The target is an ABM domain-containing protein.

Target sequence: MILIVVKWPVRPEFDDRWPELVREFTEAVRAEPGNVFFEWSRSVEEPHTWVLVEGFADAEAGSVHTASEHFRKAIGEMPDWVSATPSIMYVDSPDLAGWGPMGEVQPRG

Starting binder: QRLSRRQRRRVARSYRTGRRAYRRFRRLARRMQRRGVDLAEVFRAFGIEARSPWAGLFFFLIVMANRGYDPEEALDRFEAQAEREYRRLQ

Predicted complex (target, then binder):
């Protein structure tokens, strides 16, 4: 599986609107057969920063994602909304299985 | 969260375009590697440091999209550079 994490530093005027601005893009990515997950979170530690966690099944899925028209459209729009170049890290490992339960923590019932 | 029928058709076309580009790259990469071309050198000519072919293609398509190229146009330029690297090895 390919795991990608991106930190998106969003301009303050777009921060509260970020979920709406990326909604169509997010829905299109989640409709890709090779997408495993695509999840936005606002950072507690970094002001106006959105963290994107992406999972793709394999190298074909990851490359198809970046070659898609909806990806190109999104990349073309992001310069208007970000305050700096996003930071990215990634891993490609056949040993990644994605999300699973962390059994050490159970809700108190 | 449910895409409309029109949105689903648009995404499907976009996905097929991406899949075609990836498969073209895979064939090209295999051909050039058999000829002794180091794909890392080809990516480096575009300013990309990559540790794997998929990562190289991932960032290459981003870089070329920012320059206004669609995936097929980008791969035309990648192929031309790969041919130049091959000729340098002769």
């Amino acid at each position: 599986m390919i795991l990608i994490v991106v930190k998106w530093p969003v301009r303050p005027e777009f921060d509260d609107r970020w979920p709406e601005l990326v909604r169509e893009f997010t829905e299109a990515v989640r409709a890709e057969p090779g997408n495993v997950f695509f999840e936005w979170s606002r950072s507690v530690e970094e002001p106006h920063t959105w963290v994107l966690v992406e999972g793709f099944a394999d190298a074909e899925a990851g490359s198809v994602h970046t070659a898609s028209e909806h990806f190109r459209k999104a990349i073309g729009e992001m310069p208007d909304w970000v305050s700096a170049t996003p930071s990215i890290m990634y891993v490609d490992s056949p040993d990644l299985a994605g999300w699973g339960p962390m059994g050490e923590v159970q809700p108190r019932g | 969260q449910r895409l409309s029928r029109r949105q689903r058709r648009r995404v499907a076309r976009s996905y097929r375009t991406g899949r075609r580009a990836y498969r073209r790259f895979r064939r090209l990469a295999r051909r050039m590697q058999r000829r002794g071309v180091d794909l890392a050198e080809v990516f480096r000519a575009f300013g990309i440091e990559a540790r794997s072919p998929w990562a190289g293609l991932f960032f290459f398509l981003i870089v070329m999209a920012n320059r206004g190229y669609d995936p097929e146009e980008a791969l035309d330029r990648f192929e031309a550079q790969a041919e130049r690297e091959y000729r340098r090895l002769q």

All structures and binding outcomes here are computed predictions, not measurements.

The first design makes the replacement G18L in the binder's helix 1, where the glycine only grazes the target's V64, A67 and S68. The result is a predicted loss, so the starting binder remains the parent, the design that further replacements are made on. The variant cannot be placed reliably on the target. Glycine has no side chain, and a leucine probably takes up room the two helices need to approach each other.

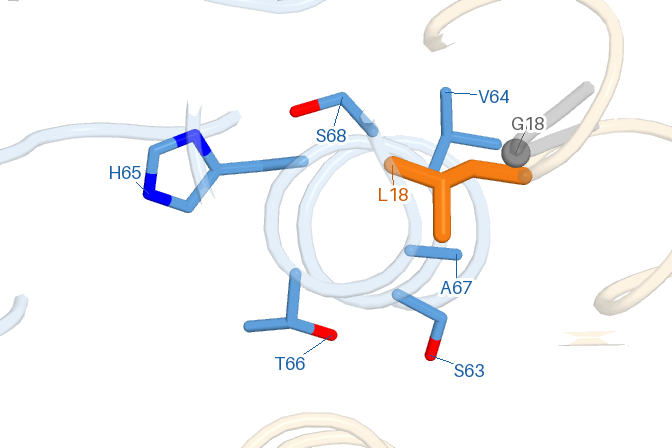
G18L laid onto the parent's pose beside target residues S63 to S68, with the old side chain gray, the new one orange and the target's residues blue. Throughout, dashed lines are the polar contacts of just the one model drawn; a bond that most other predictions lack is treated as absent in the text.

G18N puts a smaller, polar side chain at the same spot, facing target V64, A67 and S68. This too is a predicted loss, with no dependable pose. Since a greasy residue and a polar one both fall short, size looks a likelier cause than polarity.

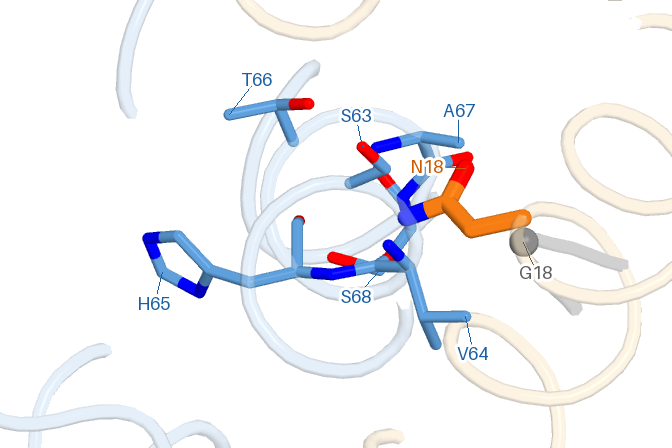
G18N overlaid on the parent's pose, with target residues S63 to S68.

Next come W54R and F58T together in helix 3. The binder's W54 lies against target I2, A59, Y90 and D92 and hydrogen bonds to D92, while its F58 rests on target I4, T66 and I88. The pair gives a predicted loss. No trustworthy pose emerges. Removing two aromatic rings plausibly costs nonpolar packing, but this design cannot divide the blame between them.

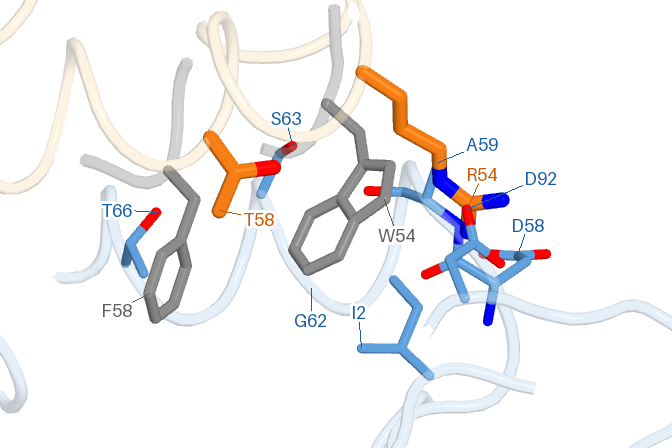
W54R and F58T on the parent's pose, with target residues including I2, A59, T66 and D92.

A55E replaces a helix 3 alanine that touches the target's Y90. It brings a predicted gain and becomes the parent. The glutamate still touches Y90, and the helix resettles: binder L57 meets target S63, F58 meets Y90 and A65 meets R72, while binder W54 leaves target I2 and Y90, and F58 leaves I88. The benefit may come from this altered seating, since the new charge has no evident partner.

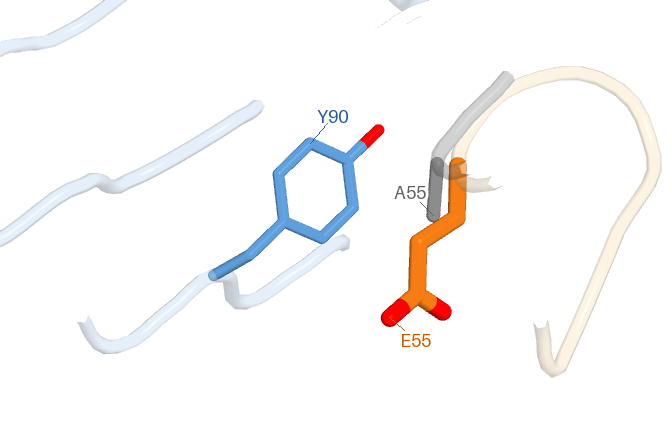
A55E next to the target's Y90.

On that parent, Y15F and G18M are combined. The binder's Y15 sits against target P33 and V64, and its G18 just brushes target V64 and A67. A large predicted loss follows, and the binder's placement becomes uncertain. Crowding by methionine would fit the earlier replacements at position 18, though the missing tyrosine hydroxyl could also contribute.

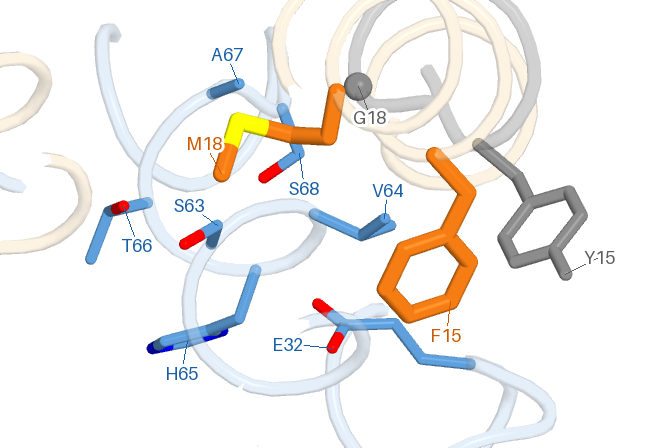
Y15F and G18M laid onto the parent's pose, with target E32 and S63 to S68.

W54D swaps the tryptophan, which now contacts only target A59, for a small acid. The predicted gain is large, and the new parent carries both A55E and W54D. The aspartate keeps the A59 contact, and helix 1 picks up others: binder Q7 hydrogen bonds to target E24, V11 reaches H70, and R19 forms a salt bridge with E60. The big ring was apparently doing little in this parent. An acid near the start of helix 3 may stabilize that helix, but the local contact alone does not explain the result.

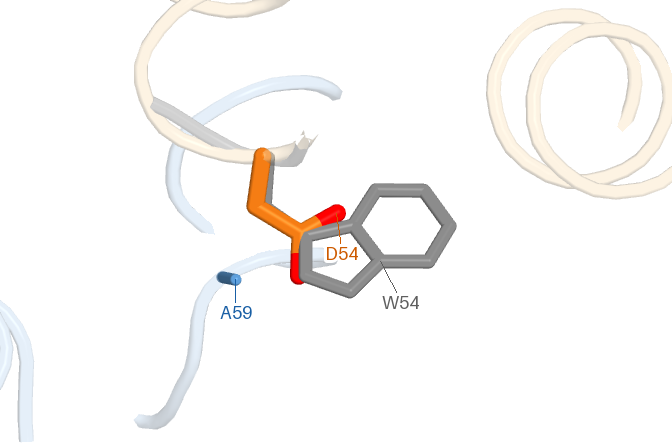
W54D beside the target's A59.

The next design pairs R10K with G18F. Both old residues make only glancing contact, binder R10 with target E69 and binder G18 with target V64 and A67. It comes out as a large predicted loss. The lysine finds no lasting partner. The phenylalanine settles against target V64, A67 and S68, but binder S14 loses its contact with target S68 and its hydrogen bond to the E69 backbone. The ring may be wedging the helices apart.

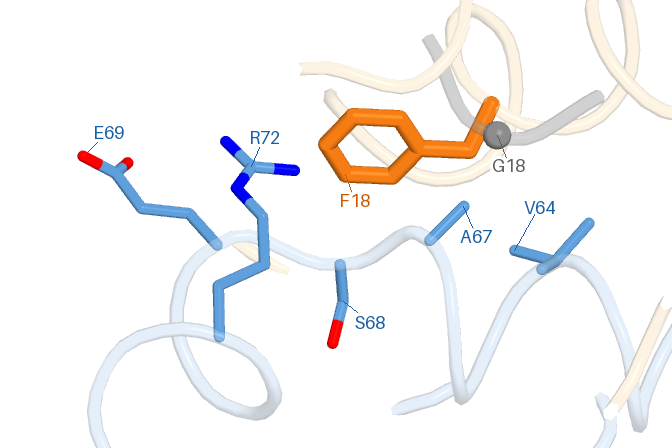
G18F with target V64, A67, S68, E69 and R72.

G18F is then made alone, again replacing the glycine that skims target V64 and A67. The predicted loss is again large, so R10K is not needed for the damage. The ring makes the same contacts, binder S14 gives up the same interactions, and binder Q7 loses its hydrogen bond to target E24. New packing at position 18 seems a poor trade for the close fit of the helix around it.

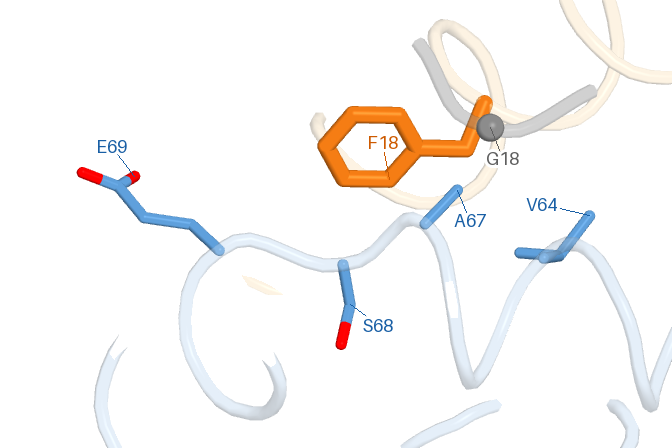
G18F among target V64, A67, S68 and E69.

I62P changes a helix 3 isoleucine that nestles against the target's T66 and F71. This produces a large predicted loss. Proline keeps T66 but no longer reaches F71, and contacts also lapse between binder L57 and target S63, V11 and H70, and R19 and E60. Proline lacks the backbone NH that a helix needs for hydrogen bonding, so it probably distorts helix 3 as well as shrinking a hydrophobic contact.

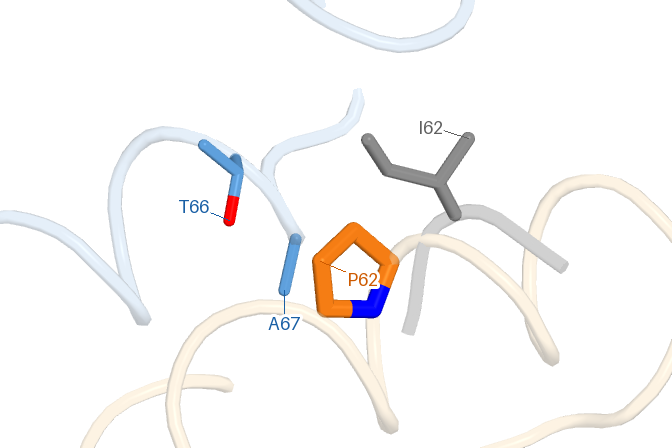
I62P with target T66 and A67, the parent laid onto the new pose.

V11S and S14K arrive together in helix 1. The valine sits among target A28, A31 and H70, and the serine touches target S68 and hydrogen bonds to the E69 backbone. The design shows a predicted loss. Neither new residue holds a steady contact, and although binder Y15 now reaches target E32, binder L3 and Q7 let go of target E27 and E24. Either the lost nonpolar packing or the lost backbone hydrogen bond could be responsible.

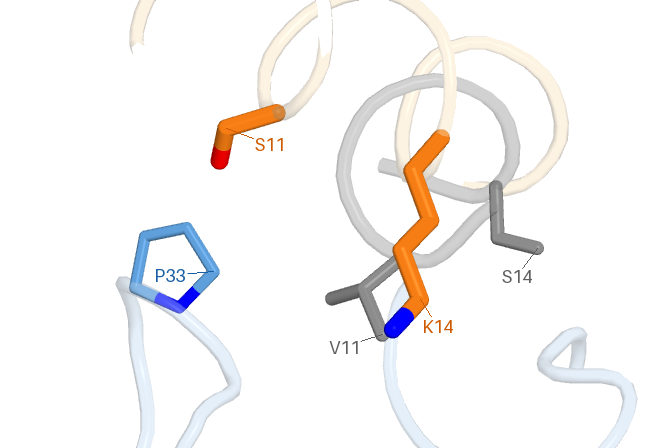
V11S and S14K with target P33, the parent overlaid on the new pose.

D70Q alters a binder loop residue that lightly touches the target's R72. Predicted binding is essentially unchanged, and the replacement is not kept. The glutamine does hydrogen bond to R72, but that may merely offset giving up a negative charge near the arginine.

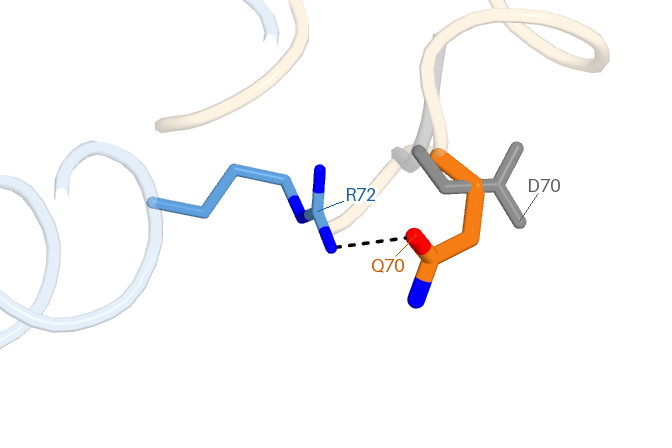
D70Q beside the target's R72.

V11F enlarges the valine tucked against target A28, A31 and H70. The outcome is a large predicted loss. The ring lies on target E24, E27 and A28 instead, away from A31 and H70. Binder R10 gains a salt bridge to target E24, but binder Q7 loses its hydrogen bond there, S14 its contact with target S68, and R19 its salt bridge to target E60. Phenylalanine is probably too big for the valine's niche and shifts helix 1.

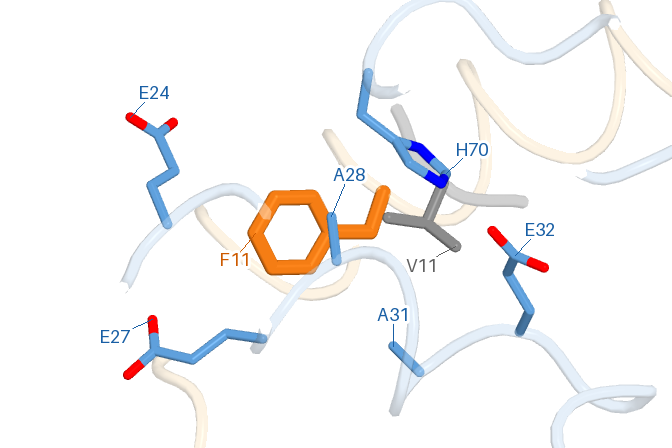
V11F with target E24, E27, A28, A31, E32 and H70.

A65E places an acid on helix 3 where alanine leans on the target's R72. It ends in a predicted loss. The glutamate keeps that contact and forms a salt bridge with R72, while the one between binder R19 and target E60 disappears. The contacts do not clearly explain the result; perhaps the new pair fails to repay the cost of stripping water from a charged group.

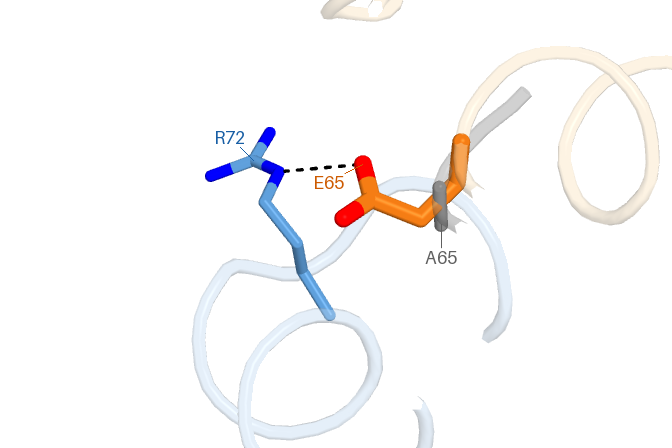
A65E next to the target's R72.

V11I adds one carbon to the valine that meets target A28, A31 and H70. The prediction stays about level, and the parent keeps its valine. Isoleucine holds A28 and A31 but not H70, and binder Q7 loses its hydrogen bond to target E24. The site seems to accept a slightly larger branched side chain without rewarding it.

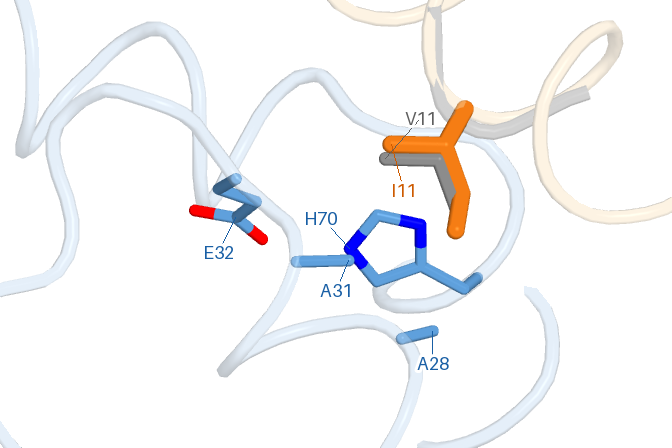
V11I among target A28, A31, E32 and H70.

L57D replaces the helix 3 leucine that lies against the target's S63. A large predicted loss results, with no reliable pose to inspect. A short, charged side chain is probably costly where the two surfaces close together, and the leucine may also support the binder's own fold.

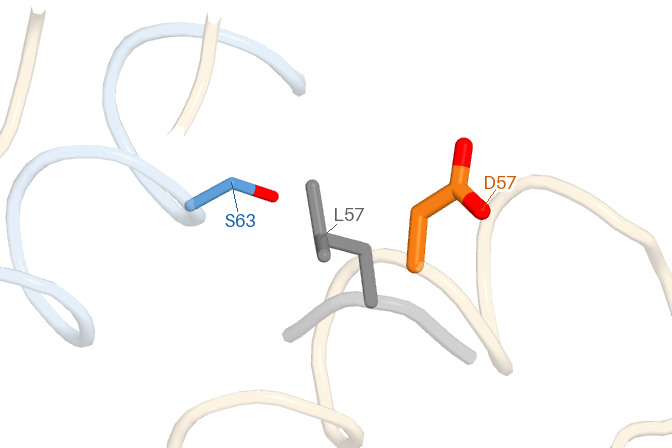
L57D beside the target's S63.

Y15A and N66A trim two binder side chains, the tyrosine resting on target P33 and V64 and the asparagine resting on target I75. Together they give a predicted gain, and both are kept. Binder A15 retains P33, A66 only grazes I75, and A65 now reaches target F71, although binder Q7 and R19 lose their polar links to target E24 and E60. Smaller, helix-friendly residues may let the binder seat more comfortably, but neither replacement can be credited alone.

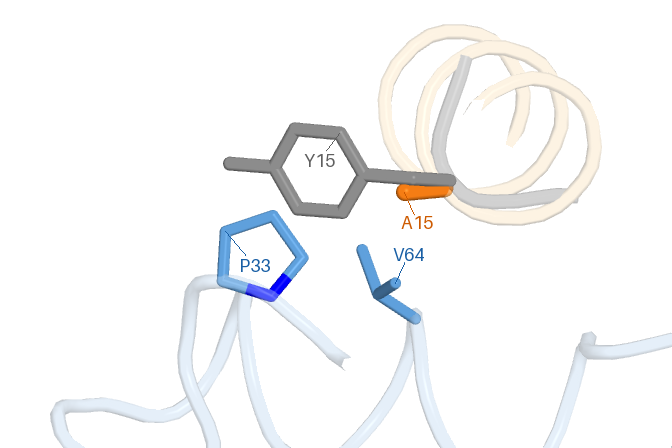
Y15A with the target's P33 and V64.

The best design overall carries Y15A, W54D, A55E and N66A. It shows a large predicted gain over the starting binder, and its interface is modelled with confidence.

Final binder: QRLSRRQRRRVARSARTGRRAYRRFRRLARRMQRRGVDLAEVFRAFGIEARSPDEGLFFFLIVMAARGYDPEEALDRFEAQAEREYRRLQ

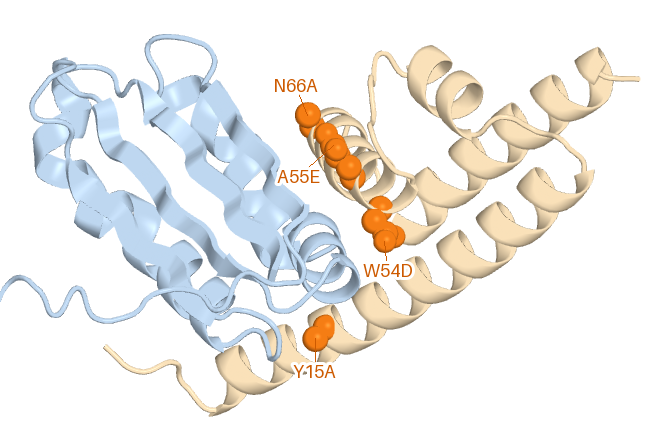
The whole final complex, with the target pale blue, the binder pale orange and the side chains that differ from the start as orange spheres.

The predictions favor a binder that lays two helices closely along the target's stretch from A59 to R72. Helix 3 supplies the main hydrophobic face: binder F58 and F59 cover the target's strand residues I4, I88 and Y90, while binder L57, L61, I62 and A65 line target S63, T66, A67, F71 and R72. That face is best kept nonpolar and free of proline. Acids are favored at binder positions 54 and 55, near the start of the helix, but not at 57 or 65, even when a salt bridge forms.

On helix 1, the predictions favor compact side chains. Binder position 11 suits valine or isoleucine against target A28 and A31, and an aromatic ring there is best avoided. Serine at 14 supplies a hydrogen bond to the target's E69 backbone, though it is never tested alone, and alanine at 15 is favored in combination with alanine at 66. Position 18 should stay glycine, since every design with a side chain there shows a predicted loss.